# Side-chain swaps in a nanobody against a Bacteroidota cupin

A phenylalanine on a β-strand is the most distinctive residue of this site, which also takes in neighbouring strands and loops. The target is a cupin type-2 domain-containing protein from Bacteroidota, possibly a single domain of it, and the binder is a nanobody. Every structure and outcome here is computed, and none is measured.

Target sequence: MENKPLDNVFDAPGWDKIKEYYETLIEKPGFRIEKIMSSGHTSPAEGWYDQNENETVILLKGHAVIEFEKDRRVEMKTGDVLTIYAHELHKVVFTSVDPECVWVAVFWN

Starting nanobody: QVQLVESGGGLVQAGGSLRLSCAASGRTSSIINYGWFRQAPGKERDIVAAIDVDTGNTYYADSVKGRFTISRDNAKNTVYLQMNSLKPEDTAVYYCNAAWINPETGGREASWGQGTQVTVSS

Here is the predicted structure of the unmutated complex.
């Protein structure tokens, strides 16, 4: 076995912060793990995310607010874990810039 | 390209009030949100409150909900933090923050003020 490469979830060399940064860490049938970085990026004011997969998201750095139907808002701070089930309508309404938000998301079925 | 100057800190007795101000200058039309952060000795800098420029939506850390209010005066490019019912644990350096879009690159950048000391004595 050769040297194992290490990634660091907090590294995003060359990220220009125009759009969110996405990186798939692993993908297998039935699940994937993504690293996501946000810096003031939010969902469009109209519309909702409606996804086919369950998502368990961990905020590793930063501060964010996620909105669900009926004006329900969930504030996330570093270390918080939230599961969003398939077809649960949601959108991101705030992400911090400095520090930026660093997420690990597990999509599963 | 966005500069921020805080004012309004000081020494206050527990239960008292202070109002912090943050004046923005430069490319203020590019600002997407403002925030107040604080850093107590030996602790990391934590968010206290934020306000979104487009929507006016406000967000507060749980530790300050009901006691602190963030607001903005659009005409003066100034954001405020009204701090009521102050506690000794609110003692910290308070920093104003602005997130803004660099119009030449489209990237998000942050500007910070120099900080203003708030000391709450018991």
């Amino acid at each position: 076995m050769e040297n194992k490469p290490l990634d660091n979830v907090f590294d995003a060399p060359g990220w220009d912060k125009i759009k969110e940064y996405y990186e798939t860490l692993i993908e297998k049938p039935g699940f994937r793990i993504e690293k996501i970085m946000s810096s003031g990026h939010t969902s469009p004011a109209e519309g909702w995310y409606d996804q086919n997969e369950n998502e368990t998201v961990i905020l590793l750095k930063g501060h964010a607010v996620i909105e669900f139907e009926k004006d329900r808002r969930v504030e996330m701070k570093t270390g918080d874990v939230l599961t969003i089930y398939a077809h649960e309508l949601h959108k991101v309404v705030f992400t911090s810039v400095d520090p930026e938000c660093v997420w690990v998301a597990v999509f599963w079925n | 390209q966005v500069q921020l100057v805080e004012s309004g800190g000081g020494l206050v007795q527990a239960g008292g009030s202070l109002r912090l101000s943050c004046a923005a200058s430069g490319r203020t039309s590019s600002i997407i949100n403002y925030g107040w952060f604080r850093q107590a000795p030996g602790k990391e800098r934590d968010i206290v409150a934020a306000i979104d420029v487009d929507t006016g939506n406000t967000y507060y850390a749980d530790s300050v909900k009901g006691r602190f209010t963030i607001s903005r005066d659009n005409a003066k490019n100034t954001v405020y933090l009204q701090m009521n019912s102050l506690k000794p644990e609110d003692t910290a350096v308070y920093y104003c923050n602005a997130a803004w879009i660099n119009p030449e690159t489209g990237g998000r950048e942050a500007s910070w003020g120099q900080g203003t000391q708030v000391t709450v004595s018991s």

Numbering runs sequentially along each chain and follows no antibody scheme. All swaps are in the binder. Each candidate is built from the best design so far and compared with it, and its swaps carry forward only if it ranks higher.

## 1. Y59Q/A99W/E109F

Y59 in CDR2 lies against target V65, V93 and F94 and hydrogen-bonds to the V93 backbone. In CDR3, A99 contacts target V97 and E109 grazes it.

The candidate ranks far lower, with no reliable placement on the target. Losing the aromatic ring or crowding V97 could each be responsible.

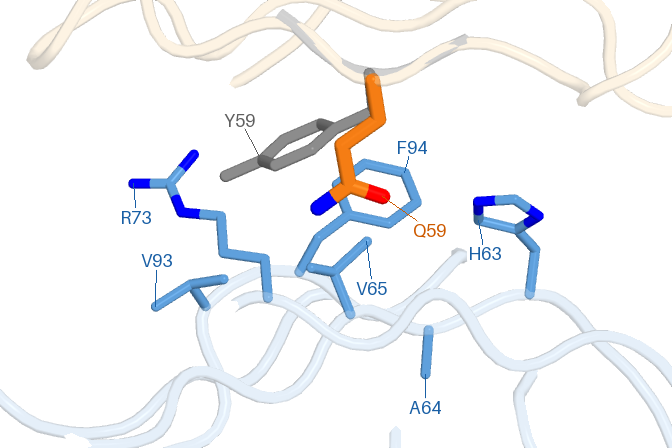
Y59Q laid onto the earlier pose near H63, V65, V93 and F94, with the old side chain gray, the new one orange and target residues blue. The close-ups each come from a single predicted structure, whose polar contacts are dashed; the description keeps to bonds found in a majority of the models.

## 2. I101V

I101 in CDR3 has no lasting contact with the target.

Predicted affinity is essentially unchanged. Valine also stays clear, so the missing methyl group appears to matter little.

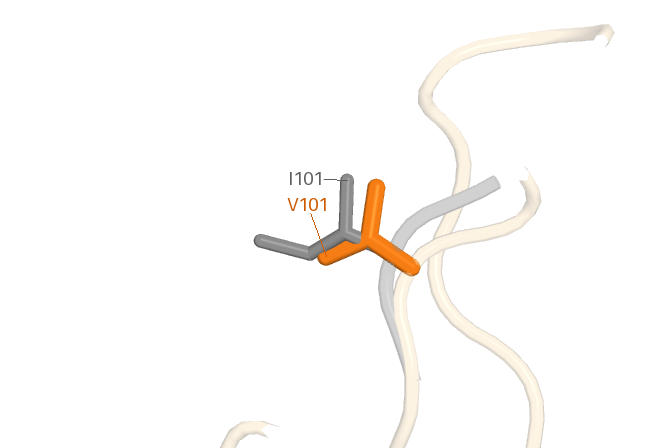
I101V, with no target residue close enough to draw.

## 3. N33Q/N97T

N33 in CDR1 only brushes target F94 and T95, and N97 in CDR3 makes no steady contact.

Computed binding goes up, and both swaps are kept. Q33 rests against target F94 and hydrogen-bonds to the T95 backbone, while T97 stays out of contact. Binder Y59 trades target V93 for E75. Glutamine's extra methylene probably brings the amide within reach of the strand, although the swaps are not tested separately.

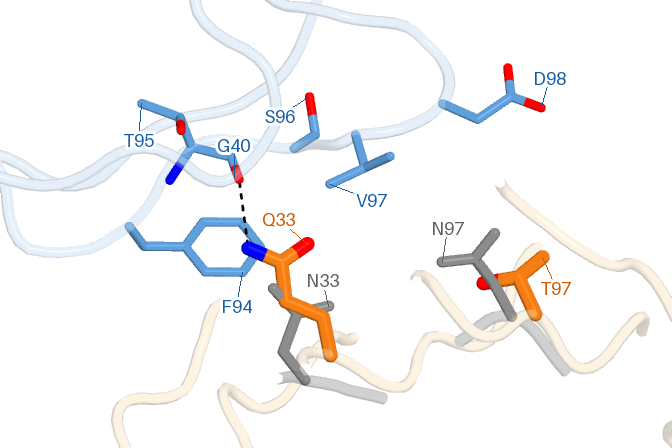
N33Q and N97T near target F94, T95, V97 and D98.

## 4. I32T/T58I/T105Y

All three old residues are marginal: I32 in CDR1 grazes target G40, T58 in CDR2 target V65 and E75, and T105 in CDR3 target I18.

The modelled interaction gets weaker. T32 loses contact, the I58 backbone hydrogen-bonds to target R73, and Y105 skims target D16 and I18. Binder R108 shifts from target V97 to G40. These changes point to no clear cause.

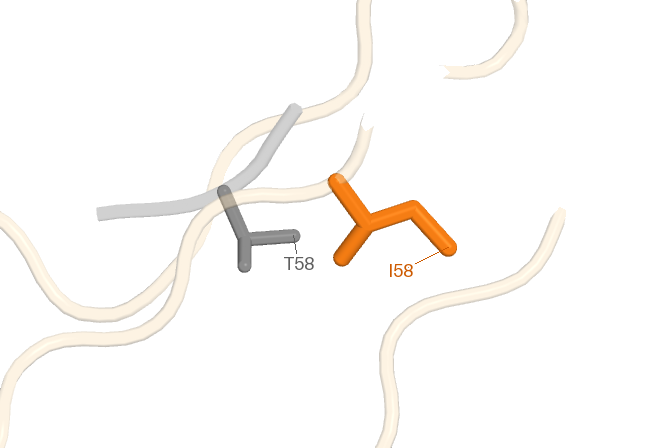
T58I, with no target residue near enough to show.

## 5. T55S/I101V

Neither T55 in CDR2 nor I101 consistently touches the target.

The candidate ranks about level, and the smaller side chains also stay out of contact. Elsewhere, binder D62 gains a salt bridge with target K77, while binder R108 loses a hydrogen bond to the target I18 backbone.

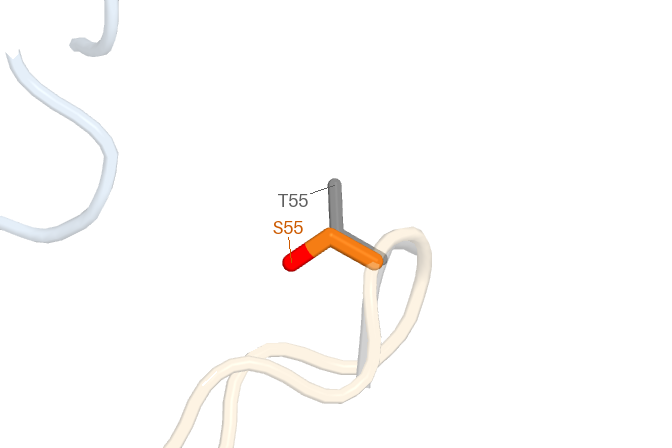
T55S, with no target residue within drawing range.

## 6. T105S/A110H

T105 brushes target I18, and A110 in CDR3 sits against target D98.

Computed binding hardly moves. S105 loses contact, while H110 adds a hydrogen bond to D98. Binder I32 and Q33 engage target V97, but binder R108 lets go of target I18 and H41. Position 110 evidently has room for more than alanine.

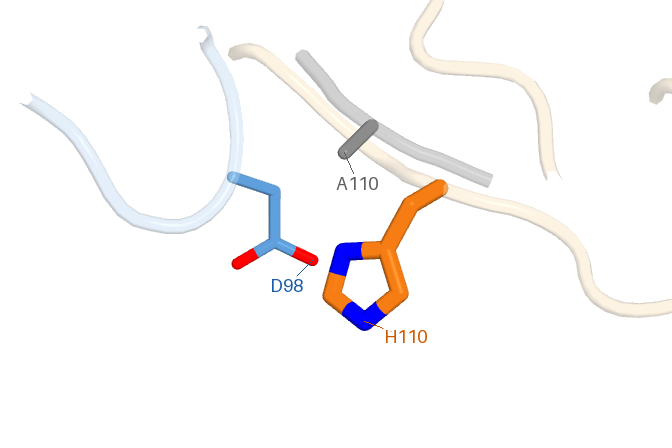
A110H beside target D98.

## 7. N57W/R108D

N57 in CDR2 hydrogen-bonds to target R73 and contacts V93. R108 in CDR3 lies along target S39, H41 and V97 and bonds to the backbone of I18 and S39.

Predicted affinity is much lower, and no dependable pose emerges. Tryptophan is far bulkier than asparagine, and aspartate lacks arginine's reach and hydrogen-bond donors, so either swap could be the cause.

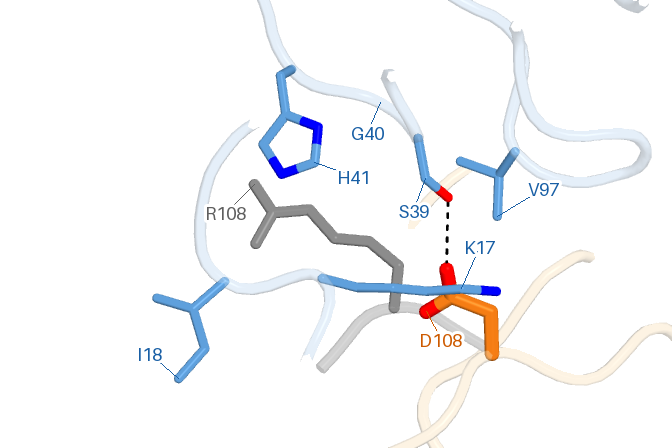
R108D near target K17, I18, S39, H41 and V97.

## 8. Q33I

Q33 leans on target F94 and hydrogen-bonds to the T95 backbone.

Computed binding goes down. Isoleucine preserves the F94 contact, but its hydrocarbon side chain cannot form the bond. This single swap suggests that position 33 needs a polar tip as well as nonpolar contact.

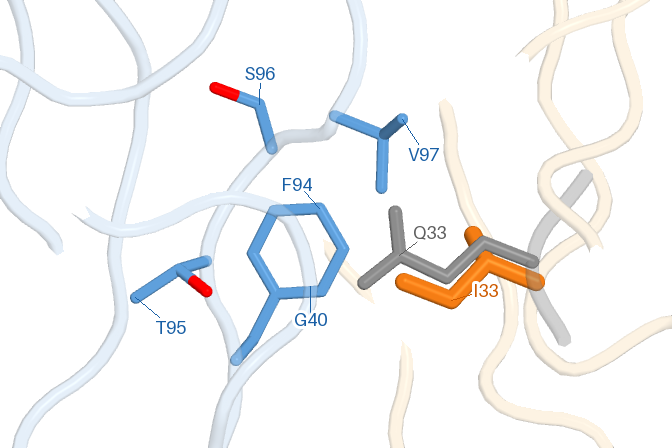
Q33I near target F94, T95, S96 and V97.

## 9. Y59D

Y59 spreads across target H63, V65, E75 and F94.

The candidate ranks far lower and cannot be placed with confidence. Aspartate probably fails to cover this largely nonpolar patch, and it would put a negative charge near target E75.

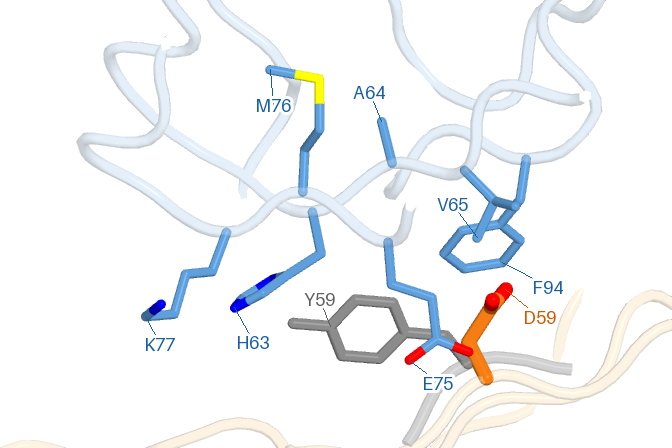
Y59D laid onto the earlier pose near target H63, V65, E75 and F94.

## 10. Y59F/G106I/A110M

Y59 covers the same patch, G106 in CDR3 grazes target K17 and I18, and A110 contacts target D98.

Predicted affinity stays about the same. F59 retains the tyrosine's contacts and adds target M76, I106 makes no steady contact, and M110 stays against D98. Binder I32, Q33 and R108 shift much as in candidate 6. The ring at position 59 appears to matter more than its hydroxyl.

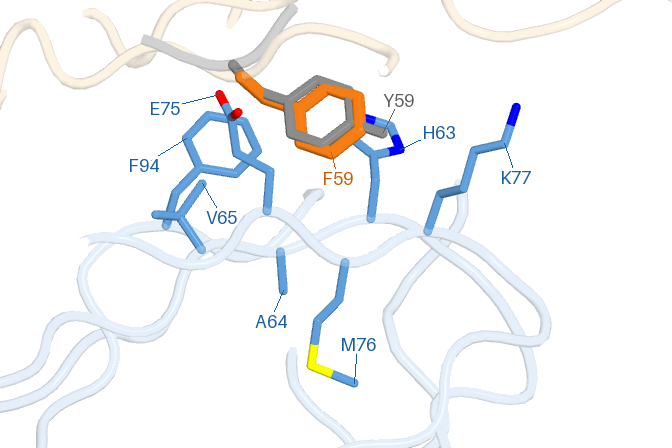
Y59F with target H63, V65, E75, M76 and F94.

## 11. T55S/T97N/G107L

T55 and T97 have no steady contacts, and G107 in CDR3 skims target D16, K17 and I18.

The modelled interaction gets stronger, and all three swaps carry forward. The restored N97 hydrogen-bonds to target D98, S55 brushes target V93, and L107 stays clear. Binder I32 reaches target V97, and Q33 adds contact with target S96 and a bond to the V97 backbone. Similar shifts bring no net gain in candidates 6 and 10, so the D98 bond is a plausible contributor, though no swap is isolated.

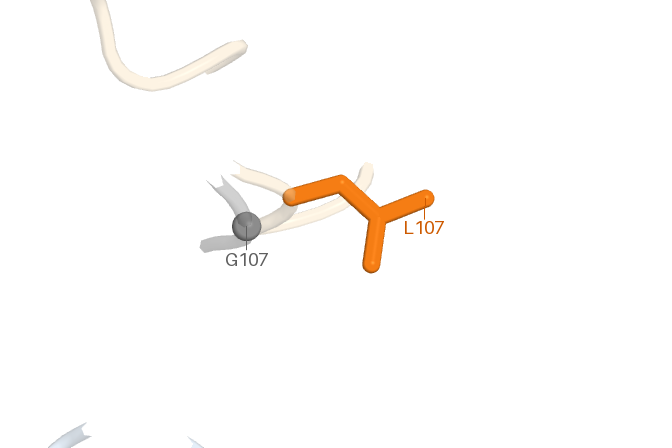
G107L, with the old binder laid onto the new pose and no target residue close enough to draw.

## 12. T105D

T105 now has no persistent contact with the target.

Predicted affinity is higher, and D105 is kept. Aspartate makes no steady contact either, so the contacts do not explain the gain.

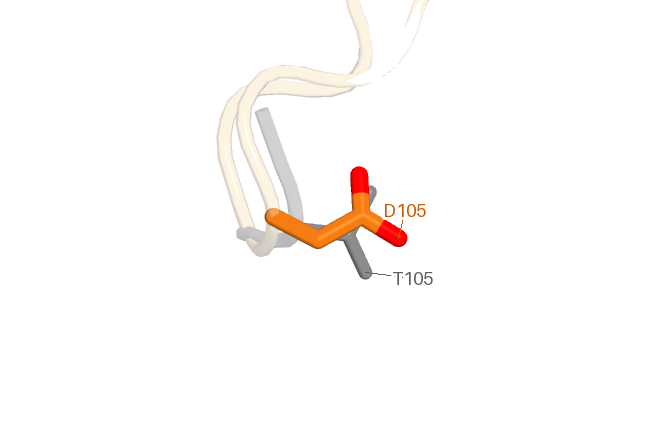
T105D, with no target residue in range.

## 13. Q33F/N57Q

Q33 lies along target F94, S96 and V97, bonding to the backbone of T95 and V97. N57 hydrogen-bonds to target R73 and the V93 backbone.

Computed binding falls sharply, leaving no trustworthy pose. Phenylalanine cannot supply the side-chain bonds at 33, and a longer amide at 57 may overshoot its partners.

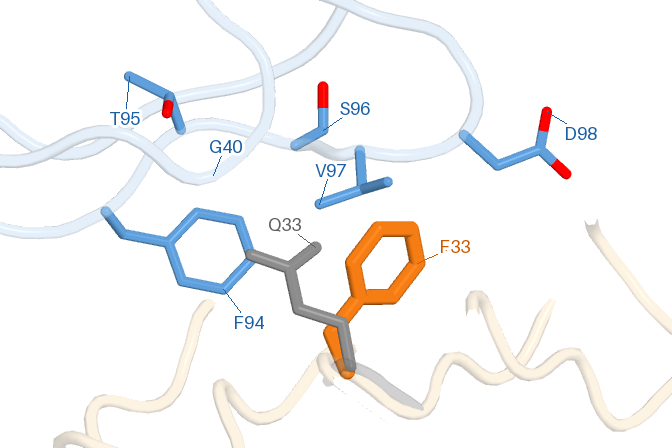
Q33F laid onto the earlier pose near target F94, T95, S96 and V97.

## 14. Q33K/R108F

Q33 holds the target stretch from F94 to V97. R108 contacts target K17 and V97 and hydrogen-bonds to S39, including its backbone.

This pair ranks far lower, and its placement is uncertain. Lysine donates hydrogen bonds but cannot accept them as an amide does, and phenylalanine's ring cannot replace arginine's bonds. Their separate effects are unknown.

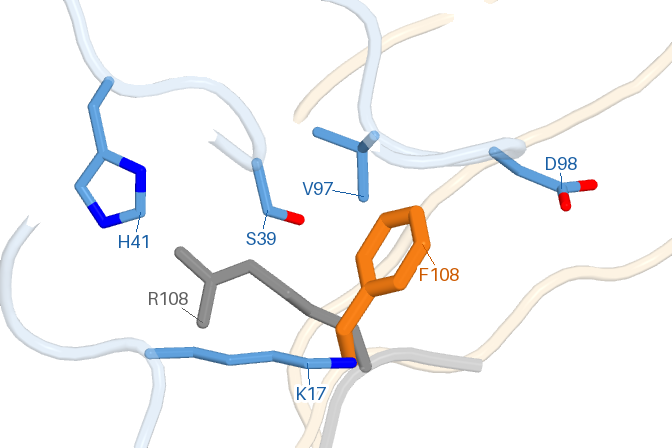
R108F laid onto the earlier pose near target K17, S39, H41 and V97.

## 15. D52E/R108S

D52 in CDR2 sits against target F94, while R108 spans target K17, S39 and V97.

The modelled interaction gets much weaker, with no settled pose. Serine is probably too short to span those residues, and glutamate may crowd F94.

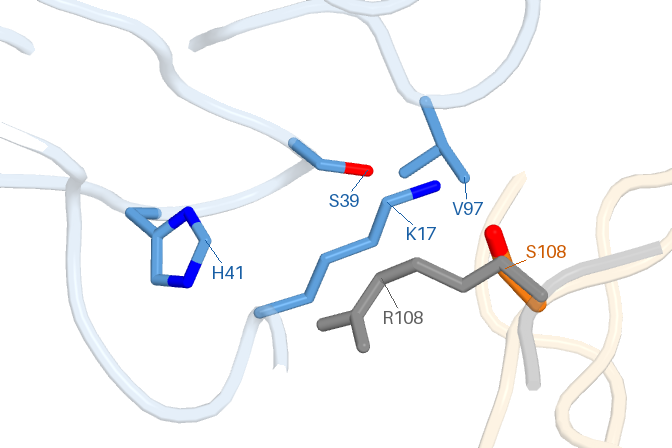
R108S laid onto the earlier pose near target K17, S39, H41 and V97.

## 16. N57F

N57 links target R73 and the V93 backbone through hydrogen bonds.

With this one swap, predicted affinity is far lower and the pose becomes unreliable. The ring adds bulk and removes the amide. Together with the tryptophan and glutamine candidates, this suggests a position suited to a short polar side chain.

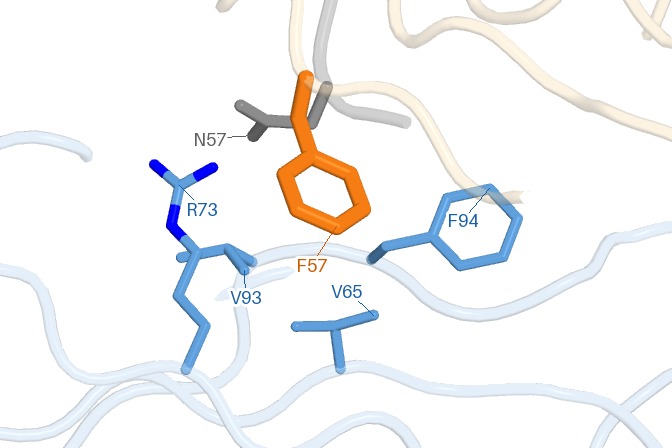
N57F near target V65, R73, V93 and F94.

## 17. Y59V/N97D

Y59 covers target H63, V65, E75 and F94, and N97 hydrogen-bonds to target D98.

Computed binding goes down steeply. V59 reaches only V65 and F94, and D97 merely grazes D98. Binder I32, D52 and K65 also lose contacts. Valine is probably too small for the patch, and the two aspartates may repel each other.

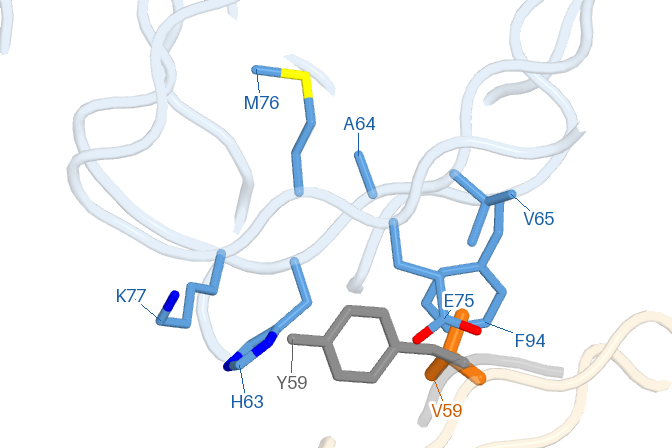
Y59V near target H63, V65, E75 and F94.

## 18. I51P/N97R/R108Y

I51 in CDR2 brushes target F94, N97 bonds to target D98, and R108 bonds to target S39.

The candidate ranks far lower and yields no credible complex. Proline may distort the start of CDR2, arginine may not fit at 97 despite the nearby acid, and tyrosine may not reproduce R108's bonds.

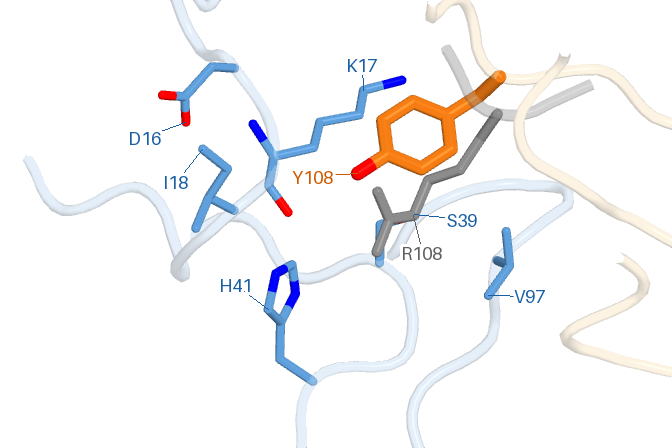
R108Y laid onto the earlier pose near target K17, S39, H41 and V97.

## 19. D52S/T58S/N97D

D52 contacts target F94, T58 grazes target V65, and N97 bonds to target D98.

Predicted affinity is much lower, with no well-defined pose. As in candidate 17, an acid beside D98 is suspect, but the serines may also reduce contact with the strands.

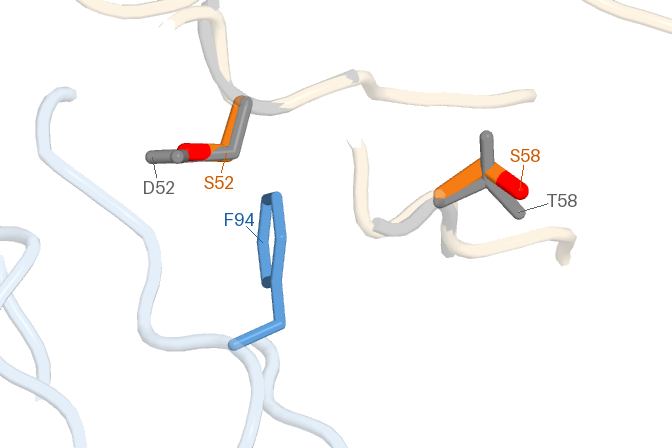
T58S and D52S laid onto the earlier pose near target F94.

## The resulting design

Candidate 12 is the best overall, differing from the start by N33Q/T55S/T105D/G107L. It ranks far higher than the starting nanobody, and its interface is predicted with confidence.

Final sequence: QVQLVESGGGLVQAGGSLRLSCAASGRTSSIIQYGWFRQAPGKERDIVAAIDVDSGNTYYADSVKGRFTISRDNAKNTVYLQMNSLKPEDTAVYYCNAAWINPEDGLREASWGQGTQVTVSS

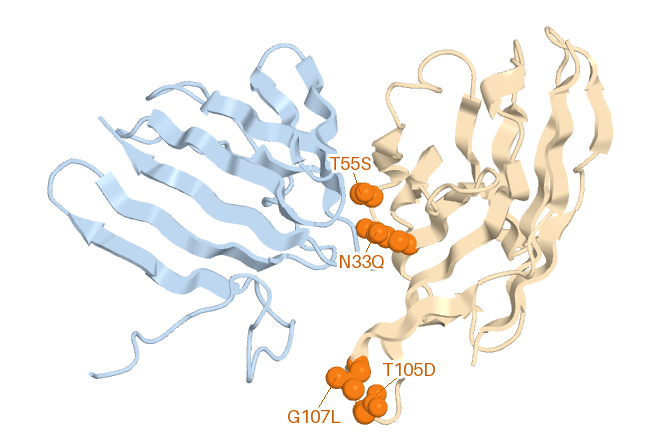
The final complex, with the target pale blue, the binder pale orange and side chains that differ from the start as orange spheres.

## What this target wants from a binder

The predictions favor surrounding target F94 with binder Q33, A50, D52 and Y59, and anchoring that contact with hydrogen bonds to the nearby target backbone. Single swaps support three preferences: glutamine at 33 to reach the backbone at target T95 and V97, a short amide at 57 for target R73 and V93, and an aromatic ring at 59 over target H63, V65, E75 and F94.

Combined swaps, which are less conclusive, favor keeping binder D52, R108 against target S39, and a neutral N97 beside target D98. Binder positions 55, 101 and 110 tolerate the changes tried, and aspartate is favored at 105 for reasons the contacts do not reveal.

The predictions argue against nonpolar side chains at 33, bulk at 57, small or acidic residues at 59, an acid at 97, and replacing R108.